A tryptophan with three phenylalanines nearby marked the site on the target, a DUF669 domain-containing protein from Runella. Beside this aromatic patch lay a stretch of proline, serine, glycine and methionine. The starting design was a helical minibinder of 66 residues. Structures and outcomes alike were computed rather than measured, each effect reflecting how a predicted interface was rated.

Target sequence: MKNTIKEINREVTIRDEFGIYQKGNLSGKVYSNDKVTINLKVMDKSFFSLERSNFFDCLIDIRNSLAALNWIILCNGARKDVYPSGMGRQMNKGLMAYQLTFGQAVAASDLVDIFQECPEENIASPELQKVYFEEWFESF

Starting binder: MTEKEEMELIEKRMDELIAILSKYPESDETDETKELRKELTRLDFMLAFPGPEGKEKAEKFVNKLQ

Predicted starting complex, target first:
């Protein structure tokens, strides 16, 4: 039987289908079996991730559910230019990820909290994030 | 070499690079520490790709470690 060994809580901003900004409450859990989940509450709706090895993948689950409503979450984990490293996924469960600049290796100063708010113009789909990451990986 | 052995080699090399780079602040970067940081960066992101794509990228960089 698994037990919750750590919880995180974050306020996040959601843009709804009408372009109106809503505040949501995101809670994450780390379980004793080294898996994590996310629950998002916004307005009167709840969204749940699957159990994943890291919070970035949990956030993708949430983003896919939000996309079905034409809603987007305005956080760094949904930025076009943000991607977690292998150590980030292992050591901090993907809560911190690197913001990537073409032609440059990453440094500690490039780490961002995936749930911290970001400008709407920086948001991209998970597919575009992966494309950006792959192009960046080849650029430096 | 097996996938497990490749990942262990990557992790060992990363530990070495982290230890070296911890002695040099980013403000004091030289051409040599820039190359080490590039190497560390590539290794770290290879660990993010455990599937076929990541294995292909890891093999490319593991061959450079020798």
């Amino acid at each position: 039987m698994k037990n919750t060994i750590k919880e995180i809580n974050r306020e996040v901003t959601i843009r709804d289908e009408f372009g109106i900004y809503q505040k949501g409450n995101l809670s994450g859990k780390v379980y004793s079996n080294d898996k994590v989940t996310i629950n998002l509450k916004v307005m009167d709706k709840s969204f749940f991730s699957l159990e994943r090895s890291n919070f970035f993948d949990c956030l993708i689950d949430i983003r896919n559910s939000l996309a079905a409503l034409n809603w987007i979450i305005l956080c760094n984990g949904a930025r076009k230019d943000v991607y977690p490293s292998g150590m980030g996924r292992q050591m901090n469960k993907g809560l911190m990820a690197y913001q990537l600049t073409f032609g440059q290796a990453v440094a500690a100063s490039d780490l961002v909290d995936i749930f911290q708010e970001c400008p709407e113009e920086n948001i991209a789909s998970p597919e575009l994030q992966k494309v950006y990451f792959e192009e960046w990986f080849e650029s430096f | 070499m097996t996938e497990k052995e490749e990942m262990e080699l990557i992790e060992k090399r990363m530990d070495e690079l982290i230890a070296i780079l911890s002695k040099y602040p980013e403000s004091d970067e030289t051409d040599e520490t820039k190359e080490l940081r590039k190497e560390l960066t590539r290794l770290d992101f290879m660990l993010a790709f455990p599937g076929p794509e990541g294995k292909e990228k890891a093999e490319k960089f593991v061959n450079k470690l020798q």

The first variant, F49→W in the loop after the binder's second helix, came out ahead of the starting design in the prediction. Phenylalanine had touched only target F133, whereas tryptophan also reached E134 and F137. The larger ring probably covered the aromatic patch better, outweighing a lost hydrogen bond between the backbone of binder A48 and target R89. The edit was kept.

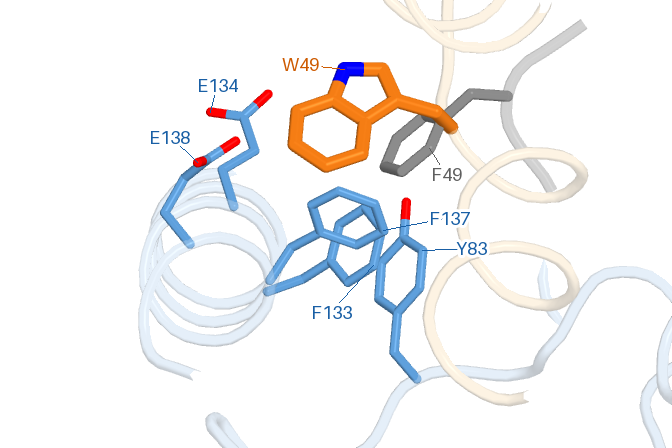
F49→W near target F133, E134 and F137, with the old side chain gray, the new one orange and target residues blue. Only one of the repeated predictions is pictured each time, with dashes for its possible hydrogen bonds; the text counts only contacts that most of the models share.

Two loop edits together, E26→W and P50→Y, fell behind the best design so far. Tryptophan still lay against target A107 but lacked glutamate's hydrogen bond to the A108 backbone, and tyrosine gave up proline's contact with target K130. Binder I18 also left target M87, and binder T41 lost its bond to the backbone of target V106. Neither edit could be blamed alone, and both were dropped.

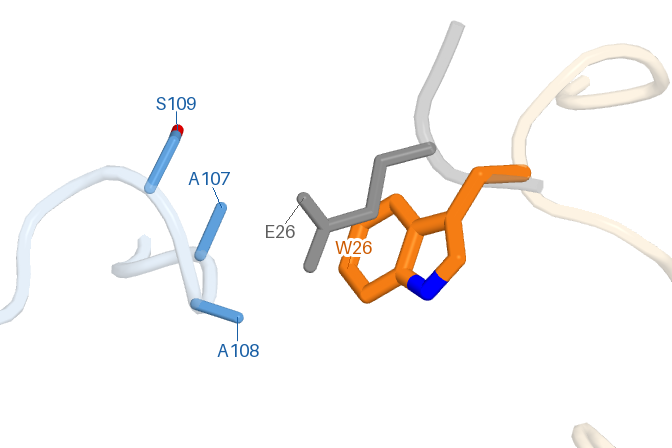
E26→W beside target A107, A108 and S109.

E26→D made no real difference to the prediction and was not adopted. The shorter acid had no lasting contact with the target, which suggested that glutamate's hold on target A107 and A108 had contributed little.

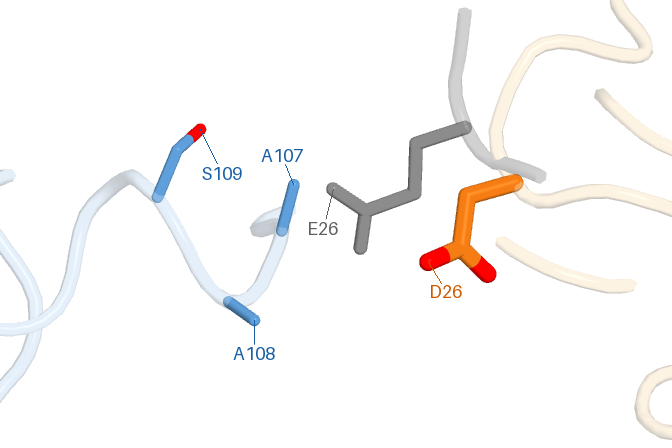
E26→D with target A107, A108 and S109.

With F45→E, in the second helix, the design came out far behind. The phenylalanine had sat in a pocket lined by target Y83, P84, S85, Y98, L100, V106, F133, W136 and F137. The variant could not be placed reliably on the target, plausibly because a charged group is costly to bury among so many nonpolar surfaces. F45 stayed.

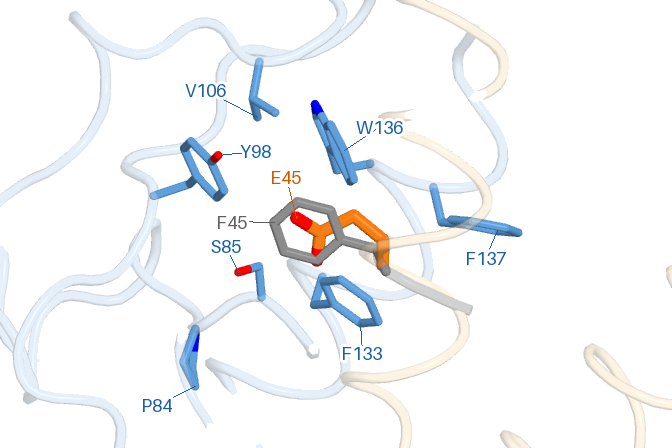
F45→E among target P84, Y98, V106, F133, W136 and F137.

M46→I, one position further along, moved the prediction ahead and was carried forward. Both side chains rested on target F137, so the contacts did not explain the gain. The less flexible isoleucine may have offered that ring a steadier surface.

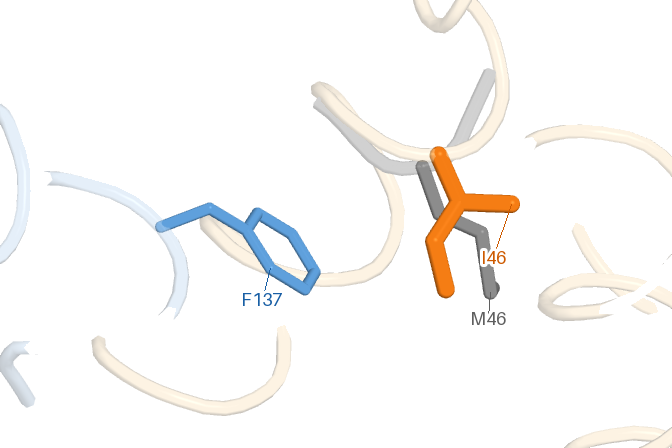
M46→I next to target F137.

The second-helix edit R42→M finished behind and was set aside. Methionine preserved the packing against target F137 and F140 but could not replace arginine's hydrogen bond to the F140 backbone. Binder I18 lost target M87, and binder T41 lost its bond to target V106. Arginine's polar tip seemed to supply something that packing alone did not.

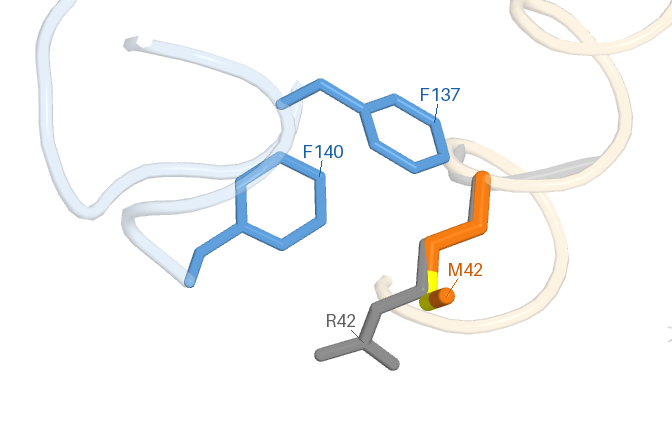
R42→M beside target F137 and F140.

Combining E26→W with R42→V put the design far behind, and neither edit was retained. The loop tryptophan touched target A107, as glutamate had. Valine still met target F137 and F140, but the hydrogen bond to F140 disappeared, along with that from binder T41 to target V106. This echoed the methionine variant, although the larger setback could have come from the tryptophan or from valine's poor fit to helices.

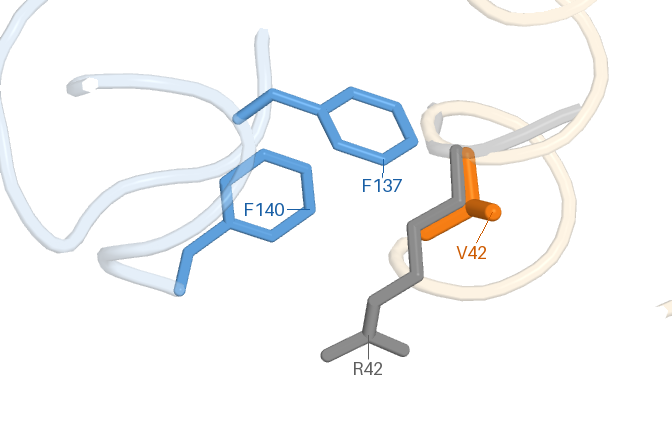
R42→V with target F137 and F140.

A variant carrying K38→E in the second helix and A48→I in the following loop trailed by a wide margin and was discarded. Lysine had leaned on target F140 and alanine on target S85, and with both replaced no dependable arrangement of the complex emerged. Reversing a charge near the target's acidic end or crowding the serine could each have been responsible.

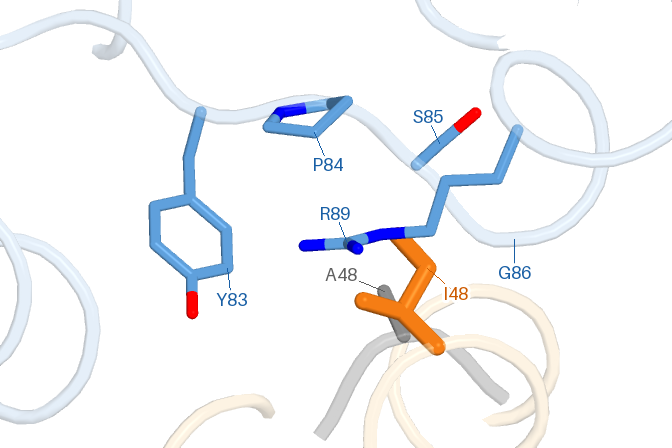
A48→I laid onto the earlier design's pose, near target Y83, S85 and R89.

I46→M with A48→V came out behind the best design so far, which stayed unchanged. Methionine touched target F137, as isoleucine had. Valine extended alanine's contact with target S85 to Y83 and R89, and binder L47 gained target G86. Undoing the earlier gain at position 46 may have been enough to cause the decline, so valine's own effect remained uncertain despite its wider reach.

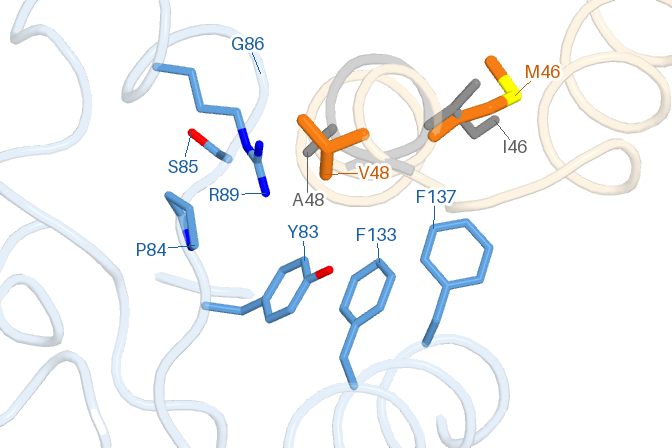
A48→V and I46→M with target Y83, S85, R89 and F137.

The prediction placed F45→I with I46→L far behind, and both were rejected. These helix neighbours had filled the aromatic pocket and touched target F137, respectively, but the variant had no trustworthy placement. Since both replacements were hydrophobic, shape probably mattered. Loss of the flat ring was the likelier cause, though it was not isolated.

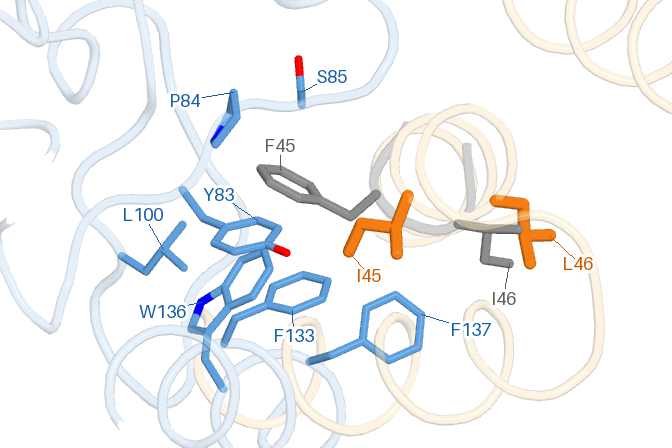
F45→I and I46→L laid onto the earlier design's pose, near target P84, F133, W136 and F137.

D44→E in the second helix, paired with P50→S in the loop, also landed far behind and was dropped. Aspartate had hydrogen-bonded to target S85 and the backbone of G86 and M87, while proline had rested against target K130. The new contacts were too uncertain to read. Glutamate's extra carbon may have pushed the acid past its partners, or serine may have loosened the loop.

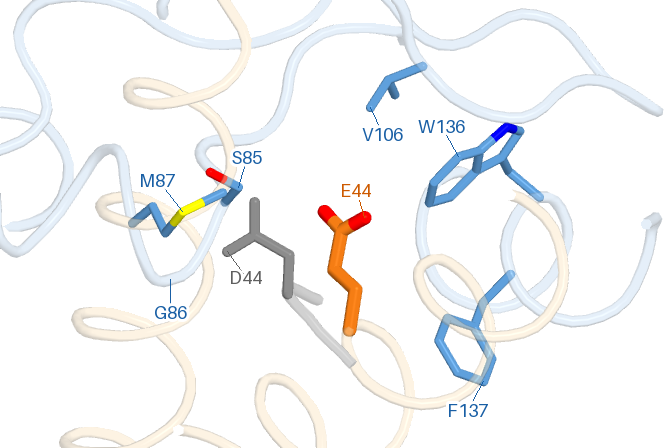
D44→E laid onto the earlier design's pose, beside target S85, G86 and M87.

On its own, D44→W left the design far behind. Tryptophan lay against target S85 and V106, but the hydrogen bonds at this position vanished and the binder shifted. Binder I18, F45 and I46 parted from target M87, Y83 and F137, respectively. The aspartate, which was kept, appeared to fix the binder's position through short, precisely aimed polar bonds.

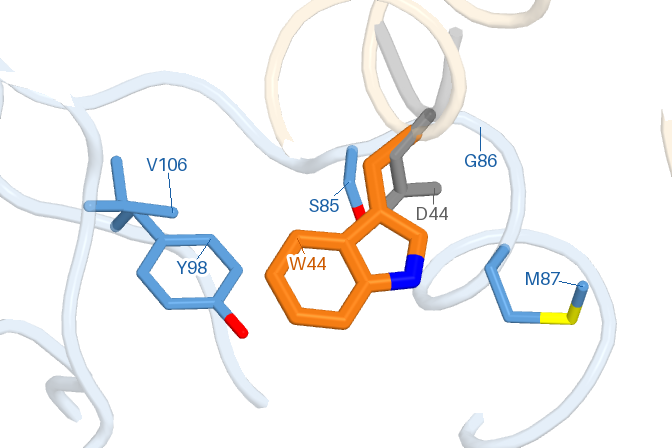
D44→W near target S85, G86, M87 and V106.

R37→M, earlier in the second helix, fell far behind and was not kept. Arginine had only grazed target A105 and V106, yet the variant could not be positioned with confidence. Such slight contacts did not account for the result, though a role in charge balance or the binder's own fold was possible.

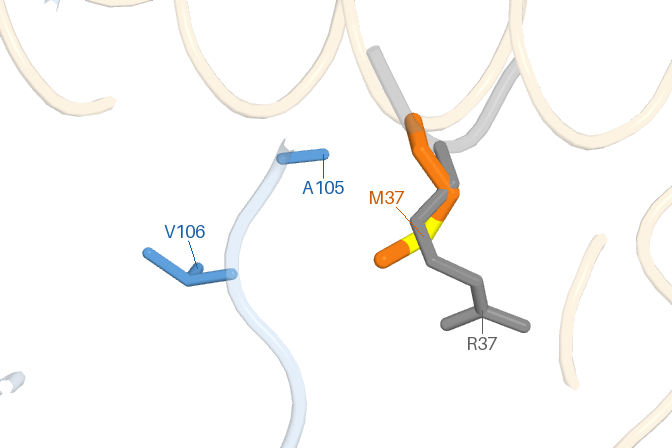
R37→M laid onto the earlier design's pose, near target A105 and V106.

After F45→V, the prediction stood far behind the best design so far. Valine reached target F133, W136 and F137 but no longer Y83, P84, S85, Y98 or V106. Binder D44 lost its packing on target S85 and its backbone-to-backbone bond with G86, and binder I18 left target M87, although binder K38 gained target A105. Valine was apparently too small to span the pocket, and phenylalanine remained.

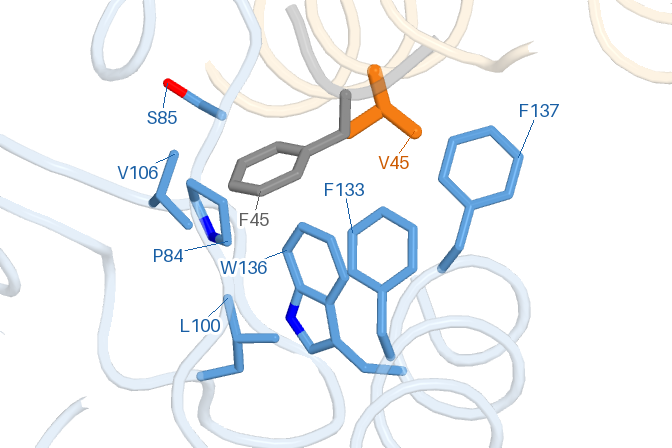
F45→V among target P84, S85, V106, F133, W136 and F137.

K38→M came out behind, so the helix kept its lysine. Either side chain lay against target F140, leaving no lost contact to explain the difference. The positive charge may have suited the acidic end of the modelled target, which would also fit the earlier variant containing K38→E.

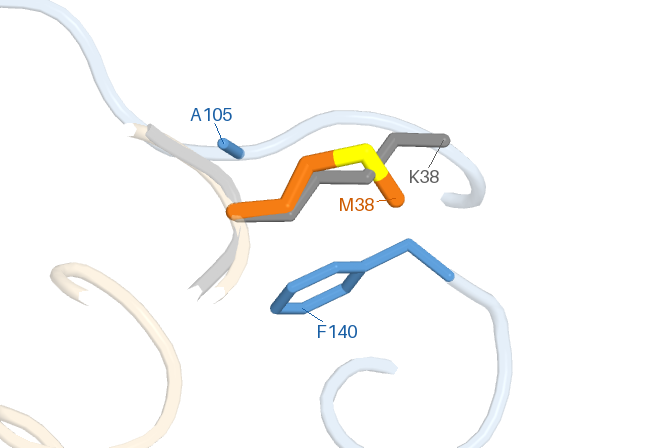
K38→M with target A105 and F140.

L9→I in the first helix, together with A48→D in the loop, pulled ahead, and both were carried forward. Position 9 had no persistent target contact before or after. Aspartate traded alanine's contact with target S85 for one with R89, where opposite charges may have helped, though no salt bridge was seen. Binder L47 gained target G86 and Q90, and target Y83 now met binder P50 instead of F45. A resettled loop was a plausible explanation, but the two edits were never separated.

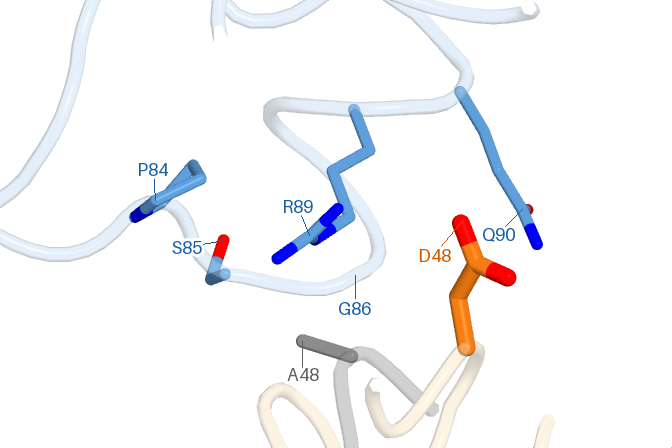
A48→D near target S85, G86, R89 and Q90.

T33→V in the second helix and E56→K in the third came out about level with the best design so far and were not adopted. Neither position engaged the target in either form. Binder P50 lost its contacts with target Y83 and F133 and its backbone hydrogen bond to K130, suggesting that these carried little weight.

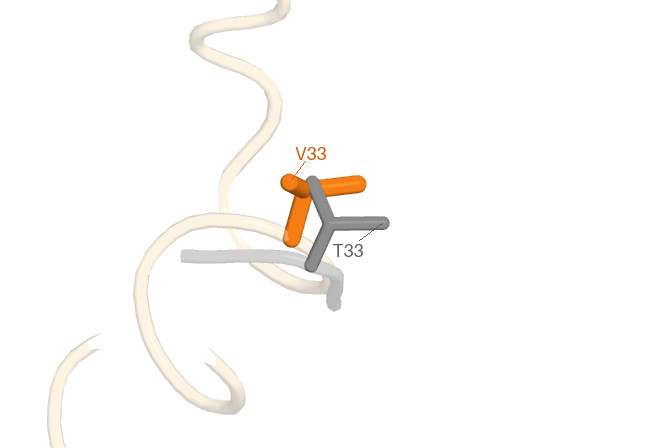
T33→V, with no target residue close enough to be drawn.

The best design overall combined L9→I, M46→I, A48→D and F49→W. It came out far ahead of the start in the prediction, with a confidently modelled interface.

Final binder: MTEKEEMEIIEKRMDELIAILSKYPESDETDETKELRKELTRLDFILDWPGPEGKEKAEKFVNKLQ

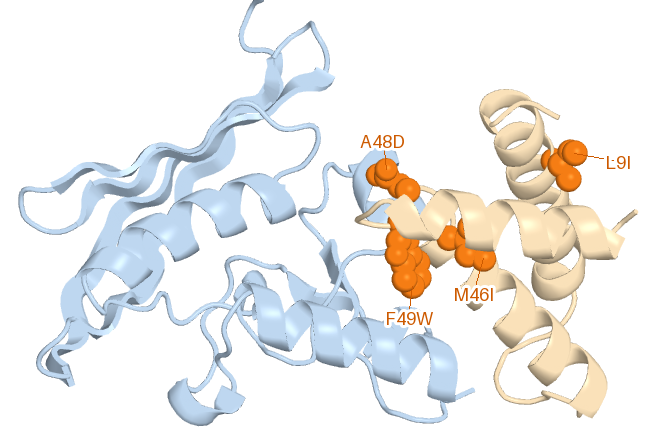
The whole final complex, with the target pale blue, the binder pale orange and the side chains that differ from the start as orange spheres.

The predictions favored a binder anchored by its second helix, with an aromatic F45 spanning the pocket from target P84 and Y98 to W136, and a short, acidic D44 bonding to target S85, G86 and M87. Binder T41 and R42 added hydrogen bonds to the target backbone at V106 and F140, and positive side chains fared better than methionine at binder positions 37, 38 and 42. Over target F137, the predictions preferred isoleucine at binder position 46 and the broad ring of tryptophan at 49. An aspartate at 48, facing target R89, looked promising but was tested only alongside L9→I. The changes to avoid were a small or charged residue at 45, bulk at 44 and loss of those positive charges, with weaker evidence, from paired edits, against a longer acid at 44 or a branched hydrophobic residue at 48.